# Side-chain swaps in a minibinder against a Saprospiraceae Mrr domain protein

The target was a restriction endonuclease type IV Mrr domain-containing protein from Saprospiraceae, possibly a single domain of it.

Target sequence: MMESVALPMSKDDDLIKKILDSFVSRGGYTEVKANIDGFETPSALSNKESEDRVVPDITALKRNGRWYIEVVRKDGEVERTVSKWKLLSMLGKARNGGLILMAPSGQYAFAERLTKKHDIHCKIVKM

Starting minibinder: DDVADILLRPIKDFIRSFLSGKEAKILIKEVESIVNHKNDDEALSSLGSSKKSSGESRAARILMFKVLKKVLSLMGWEFVDDDDDDALFVNQ

Structure prediction before any mutation:
């Protein structure tokens, strides 16, 4: 039957799709994985003690580096967002890549303030 | 100058940002022990030599990722999917 028929896409899924169709598709990325239906899910981390889970929005290769590409979300818990971004920034650095934050309209200043406050090494791109 | 110590500074800072006090110190000492006990002298020699590359050597990044994975494991974090380990070798 129709394997693409699923629950309606969330607002976050729409944003991830836009990034895949624009920034990622035009940016020379390969081995693209994304946390939406129709893509291979990016490698996730889980915590054995707390059972917390971190799933990147998008991972991809460019110039032999592993990049983590995340949608900026103002509506999440700041502490969890900072922890996720710190983790992905460090993972990207260790894999010859980095963290890229894709900021929707109105979210760039939020991302800039938060990453500077917490010394998170990343690239911030306006969507 | 301890080249391994300079390489590991981002990882130590990462540990300090998540843990406090005694926990951070214990884990940082474990990290230093892993690096000093590792018999991958090629990676450490590559770090210590005056290479002409404009950035961190590939050997240094492999070591950093191995150490980072151990750090995450000691903090209770495990990769759900092991496919990323294979991608590291492709980046060589």
């Amino acid at each position: 039957m129709m394997e693409s028929v699923a629950l309606p896409m969330s607002k976050d899924d729409d944003l991830i799709k836009k990034i895949l169709d624009s920034f990622v598709s035009r940016g020379g990325y390969t081995e693209v994985k994304a946390n939406i239906d129709g893509f291979e899910t990016p490698s996730a981390l889980s915590n054995k003690e707390s059972e917390d889970r971190v799933v990147p929005d998008i991972t991809a290769l460019k110039r032999n580096g592993r990049w983590y590409i995340e949608v900026v979300r103002k509506d999440g818990e700041v502490e969890r967002t900072v922890s996720k971004w710190k983790l992905l920034s460090m993972l990207g650095k260790a894999r010859n890549g980095g963290l890229i934050l894709m900021a929707p309209s109105g979210q760039y200043a939020f991302a800039e303030r938060l990453t500077k406050k917490h010394d998170i090494h990343c690239k911030i791109v306006k969507m | 100058d301890d080249v391994a110590d300079i390489l590991l500074r981002p990882i130590k800072d990462f540990i300090r940002s998540f843990l406090s006090g005694k926990e951070a110190k214990i884990l940082i000492k474990e990290v230093e022990s892993i690096v000093n006990h590792k018999n991958d002298d090629e990676a450490l020699s590559s770090l210590g030599s005056s290479k002409k590359s404009s950035g961190e050597s590939r050997a240094a990044r492999i070591l950093m990722f191995k150490v980072l994975k151990k750090v995450l494991s000691l903090m209770g974090w495990e990769f759900v999917d092991d496919d990323d380990d294979d991608a590291l070798f492709v980046n060589q």

All structures and effects on binding were predicted by computer, not measured.

## 1. Phe14 to Tyr and Leu68 to Asp

Swapping binder Phe14 to Tyr and Leu68 to Asp gave a far weaker predicted binder than the parent, here the starting design. Phe14, in helix 1, had rested against target Lys86, Leu87 and Met90, and Leu68, in helix 4, against target Met90 and Leu91. The variant could not be placed reliably. Burying a hydroxyl or a charge against this largely oily helix was probably costly, though neither swap was tested alone.

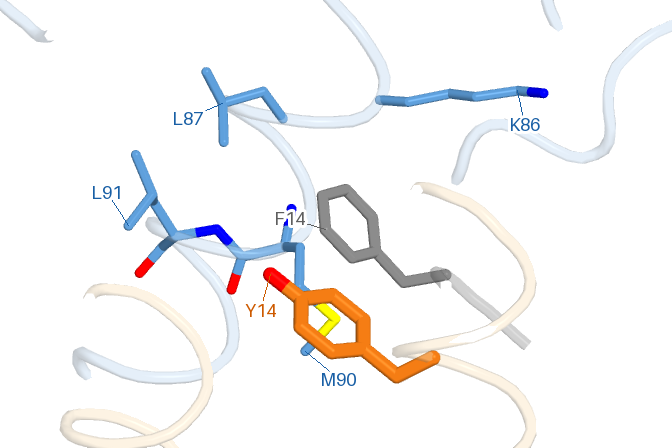
Phe14 to Tyr, overlaid on the parent's pose near target Lys86, Leu87, Met90 and Leu91, with the old side chain gray, the new one orange and target residues blue. Dashes in these pictures mark polar contacts in a single prediction; only those that persist from model to model count as bonds in the text.

## 2. Phe65 to Thr

For the Phe65 to Thr variant, predicted binding strength held about level. The helix 4 ring had touched target Ala94 and Arg95, while the smaller threonine made no lasting contact. The ring therefore seemed dispensable, and the parent was kept.

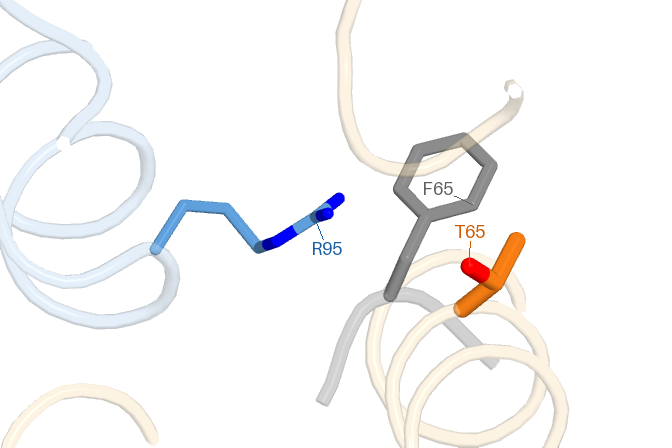
Phe65 to Thr near target Arg95, with the parent overlaid on the new pose.

## 3. Gly76 to Glu and Asp84 to Trp

When Gly76 to Glu and Asp84 to Trp were introduced into the parent's loops, modelled binding weakened, and both were dropped. Glu76 kept glycine's backbone hydrogen bond with target Lys48 but added no salt bridge. Asp84 had hydrogen-bonded to target Ser43, whereas tryptophan only grazed target Arg95. Lost glycine flexibility or the bulky ring could have been responsible.

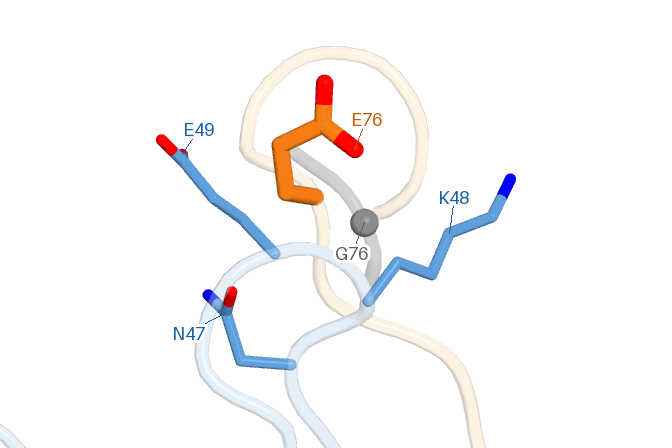
Gly76 to Glu beside target Asn47, Lys48 and Glu49.

## 4. Pro10 to Ser

With Pro10 to Ser installed, the binder proved far superior in the prediction and became the new parent. Proline, in helix 1, had leaned on target Met90 and Lys93. Serine still touched Met90 and hydrogen-bonded to Lys93, while binder Leu7 reached Lys93 and binder Phe79 reached target Leu91. Serine also restored the backbone NH that proline lacks, which may have helped the helix settle against the target.

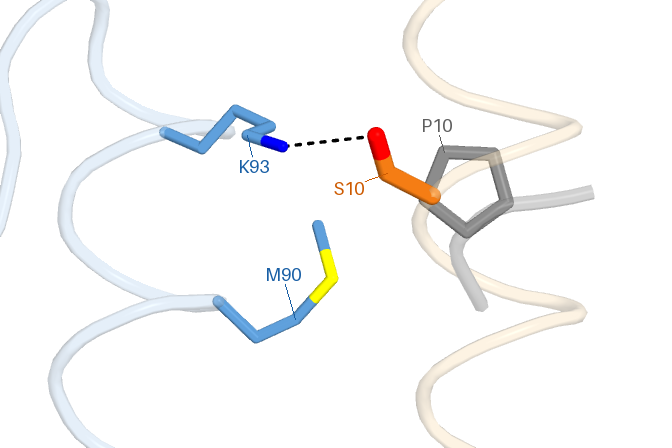
Pro10 to Ser beside target Met90 and Lys93.

## 5. Ser17 to Glu and Phe89 to Gln

With Ser17 to Glu and Phe89 to Gln, predicted binding went down sharply, so the parent stayed. In helix 1, glutamate traded serine's close fit and backbone hydrogen bond with target Lys86 for a salt bridge to it. In helix 5, glutamine lost phenylalanine's faint contact with target Arg95. Binder Ser10 also lost its hydrogen bond to target Lys93. The new salt bridge may not have repaid the disturbance along helix 1.

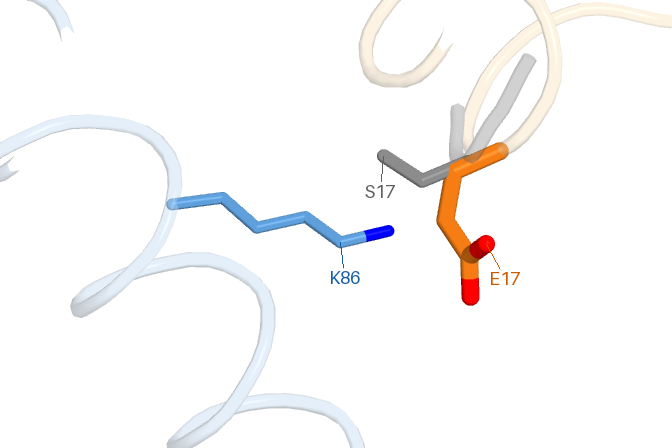
Ser17 to Glu near target Lys86, with the parent overlaid on the new pose.

## 6. Asp86 to Pro and Phe89 to Ala

Swapping Asp86 to Pro and Phe89 to Ala, both in helix 5, left predicted binding much like the parent's, and neither was kept. Proline met target Leu61, where aspartate had made no stable contact, and alanine gave up the glancing touch on target Arg95. The Phe89 ring thus looked expendable, which hinted, without proving it, that Glu17 had caused the previous loss.

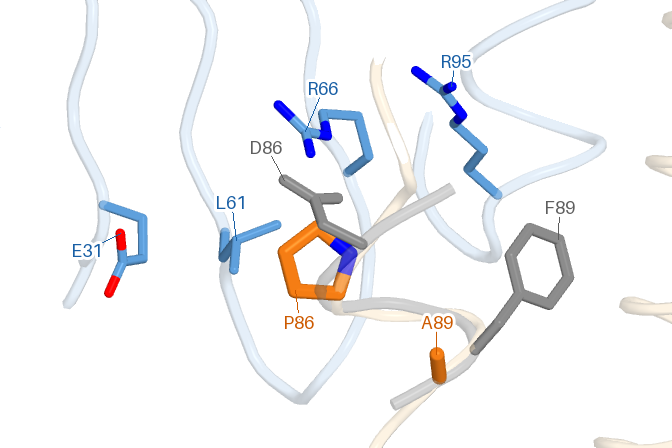
Asp86 to Pro and Phe89 to Ala, with target Glu31, Leu61, Arg66 and Arg95.

## 7. Leu72 to Arg and Phe79 to Met

For the Leu72 to Arg and Phe79 to Met variant, computed binding strength shrank greatly, and the pair was discarded. Position 72, in helix 4, moved from target Leu87 to target Leu45 and Met90. Position 79, in the binder's strand, kept target Leu45 but exchanged Leu91 for Ser43. The binder shifted, pulling its Leu7 and Ser10 off target Lys93. A charge among hydrophobic side chains was a plausible cause, though methionine may have contributed.

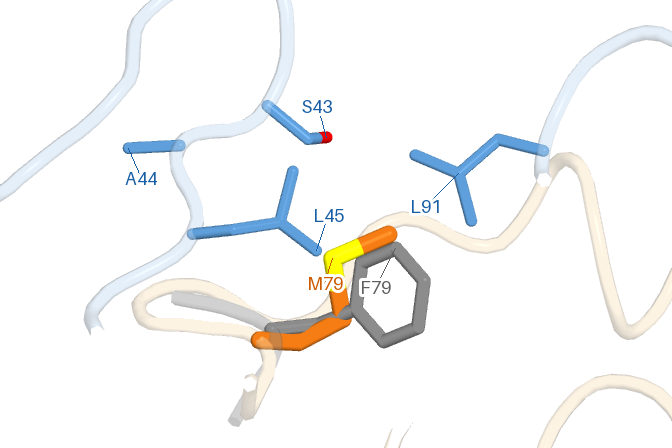
Phe79 to Met beside target Ser43, Ala44, Leu45 and Leu91.

## 8. Arg61 to Tyr and Phe79 to Leu

When Arg61 to Tyr and Phe79 to Leu were introduced, predicted binding improved, and this variant became the parent. In helix 4, arginine had lain against target Asn96; tyrosine hydrogen-bonded to it and also covered target Ala94. Leu79 preserved the contacts with target Leu45 and Leu91. Elsewhere, binder Phe18 and Trp77 reached target Leu87, and binder Asp82 paired with target Arg95. Removing a positive charge near target Lys93 and Arg95 may have helped, but the credit belonged to both swaps together.

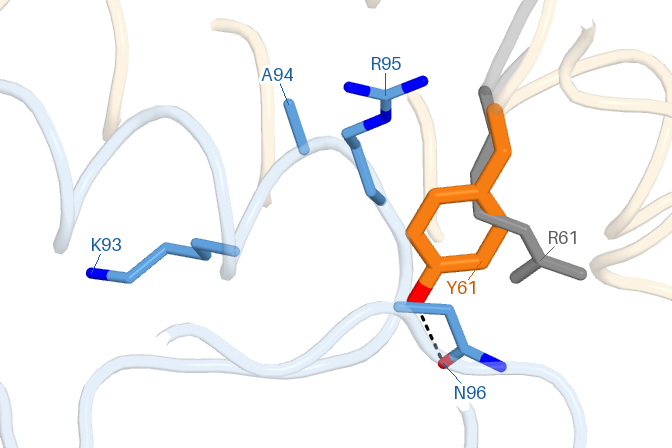
Arg61 to Tyr beside target Lys93, Ala94, Arg95 and Asn96.

## 9. Asp13 to Asn and Val80 to Glu

With Asp13 to Asn and Val80 to Glu installed, the predicted binder was about equivalent, so the parent remained. Position 13, in helix 1, held no target contact either way. In the strand, Glu80 kept the backbone pairing with target Ala44 and added a hydrogen bond to target Ser46 and a salt bridge to target Arg53. Binder Asp82 and Asp83, however, lost salt bridges to target Arg95 and Lys33, perhaps cancelling the gain.

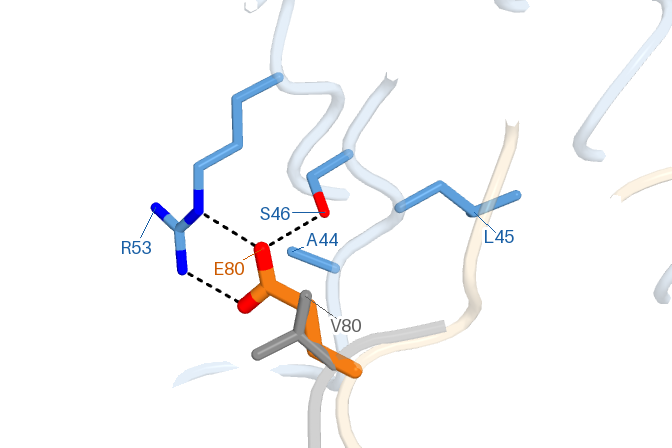
Val80 to Glu beside target Ala44, Leu45, Ser46 and Arg53.

## 10. Val3 to Pro and Phe65 to Lys

With Val3 to Pro and Phe65 to Lys, modelled binding went down steeply, and both were rejected. Position 3, in helix 1, made no persistent target contact before or after. Lys65 touched target Ala94 instead of Arg95, and binder Tyr61 lost its hydrogen bond to target Asn96. Since an earlier parent had tolerated Thr65, a positive charge near target Arg95 was a likelier culprit than the missing ring. Proline might also have disturbed helix 1.

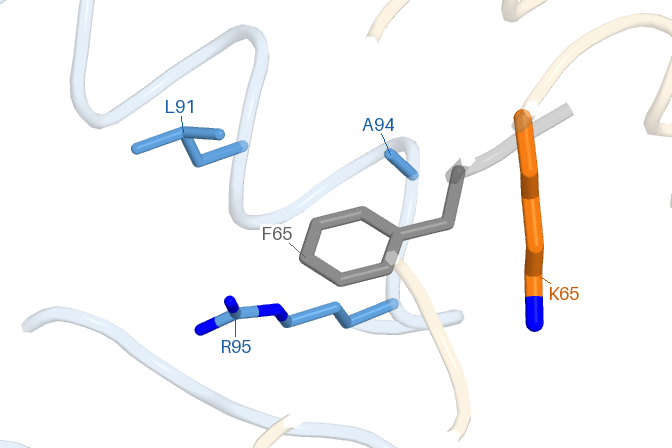
Phe65 to Lys beside target Leu91, Ala94 and Arg95.

## 11. Ile11 to Ala

Swapping Ile11 to Ala produced a much weaker predicted binder, so isoleucine stayed. It had pressed against target Met90, a contact alanine did not maintain. The rest of helix 1 rearranged: binder Leu7 left target Lys93, Ser10 left Met90, and Phe14 slid from Leu87 toward Lys93 and Ala94. The branched side chain apparently held the helix in register.

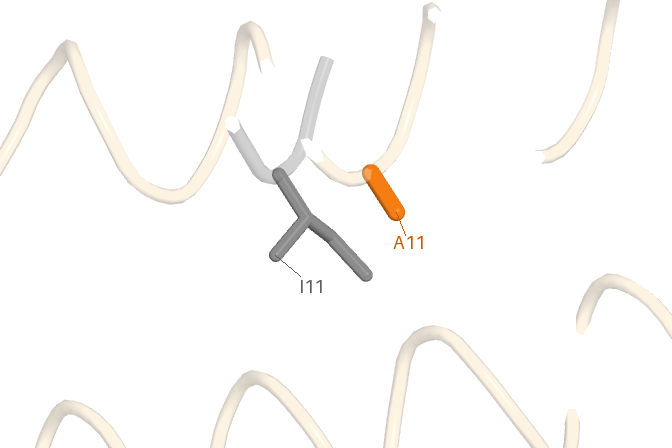
Ile11 to Ala, with the parent overlaid on the new pose and no target residue near enough to draw.

## 12. Phe18 to Ala

For the Phe18 to Ala variant, predicted binding strength persisted, and the parent was retained. The helix 1 ring had spanned target Ser83, Lys86 and Leu87, and alanine held none of them. New contacts, including binder Leu72 with target Leu91 and binder Trp77 with target Asp52, may have compensated. A broad contact was not necessarily an essential one.

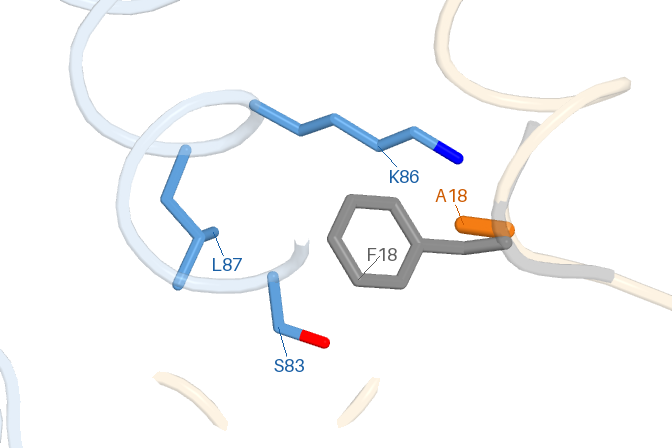
Phe18 to Ala beside target Ser83, Lys86 and Leu87.

## 13. Val90 to Asn

When Val90 to Asn was introduced, computed binding was essentially unchanged, and the swap was not kept. Neither side chain engaged the target from this loop near the binder's C-terminus, which probably explained the indifference.

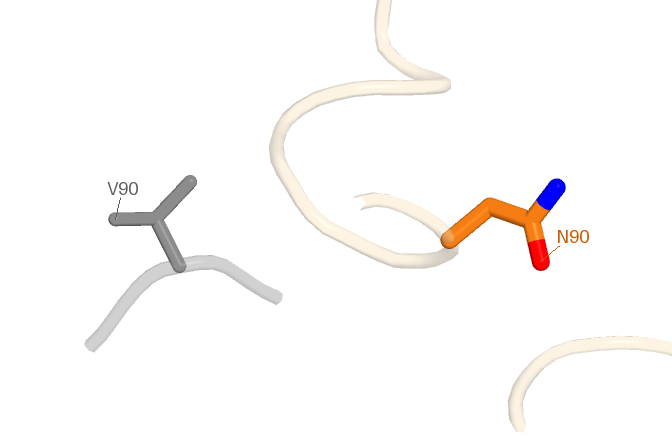
Val90 to Asn, with the parent overlaid on the new pose and no target residue within drawing range.

## 14. Asp84 to Ile

With Asp84 to Ile installed, the predicted binder proved comparable, and the parent stood. In this parent the loop aspartate only brushed target Arg66, and isoleucine only brushed target Arg95. Binder Glu78 lost its salt bridge to target Lys48 at no evident cost. Position 84 did not appear to need an acid.

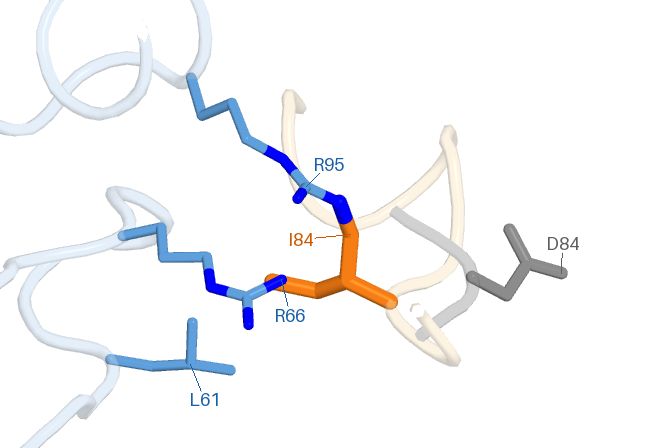
Asp84 to Ile near target Leu61, Arg66 and Arg95.

## 15. Ser10 to Asp and Phe14 to Leu

With Ser10 to Asp and Phe14 to Leu, predicted binding stayed put, and neither was adopted. Asp10 kept serine's contacts with target Met90 and Lys93 and added a salt bridge to the lysine. Leu14 stayed on target Met90 but touched Lys86 instead of Leu87. Both positions seemed to accept similar chemistry, although a gain at one could have masked a loss at the other.

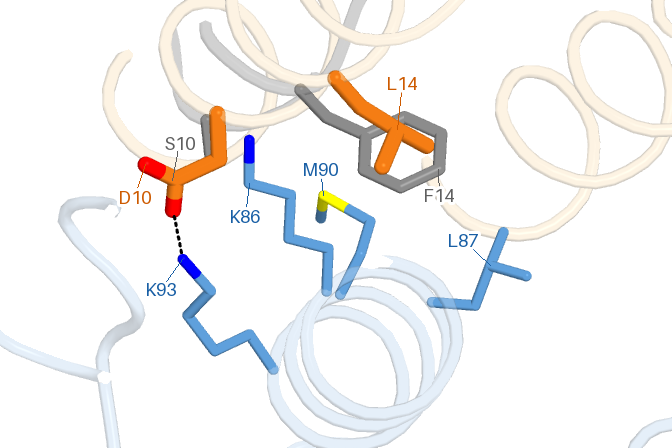
Ser10 to Asp and Phe14 to Leu, with target Lys86, Leu87, Met90 and Lys93.

## 16. Asp83 to Gln

Swapping Asp83 to Gln left the binder predicted to hold about as well as the parent, which was kept. The loop aspartate had formed salt bridges with target Lys33 and Arg66 and a backbone hydrogen bond to target Arg95, while glutamine merely skimmed target Ser43. Relief from repulsion by nearby target Glu40 may have offset those losses.

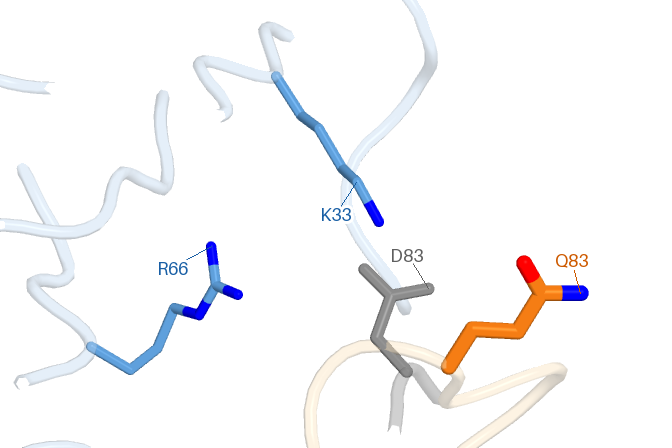
Asp83 to Gln near target Lys33 and Arg66.

## What this target wants from a binder

The best design was variant 8, carrying Pro10 to Ser, Arg61 to Tyr and Phe79 to Leu. It had a confidently modelled interface and far better predicted binding than the start.

Final minibinder: DDVADILLRSIKDFIRSFLSGKEAKILIKEVESIVNHKNDDEALSSLGSSKKSSGESRAAYILMFKVLKKVLSLMGWELVDDDDDDALFVNQ

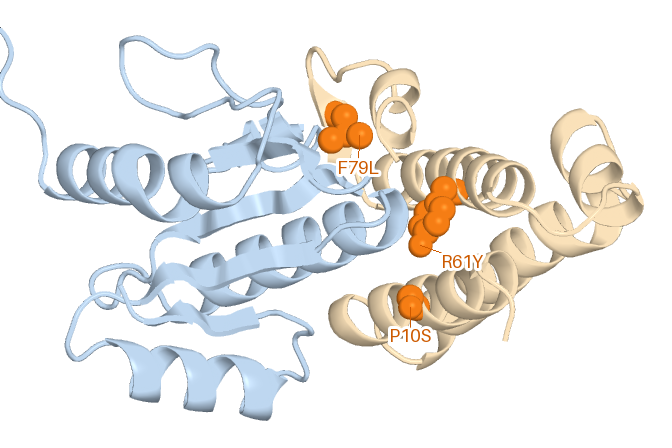
The final complex, with the target pale blue, the binder pale orange and side chains that differ from the start as orange spheres.

The predictions favored hydrophobic cover for target Leu45, Leu87, Met90 and Leu91. Binder Ile11 had the clearest individual support, joined in the structure by Phe14, Leu68, Trp77 and Leu79. Binder position 10 did best with a small polar residue facing target Lys93, and Tyr61 by target Ala94 and Asn96 was favored together with Leu79.

Binder residues 76, 78 and 80 paired through their backbones with target Lys48, Ser46 and Ala44, even with glutamate at 76 or 80. Binder positions 18, 65, 83, 84 and 90 each tolerated a single swap, and extra salt bridges brought no clear predicted gain.

The predictions argued against proline at binder position 10 and against shrinking Ile11. More tentatively, since these came in paired swaps, they disfavored charges at binder positions 68 and 72, lysine at 65 and glutamate at 17.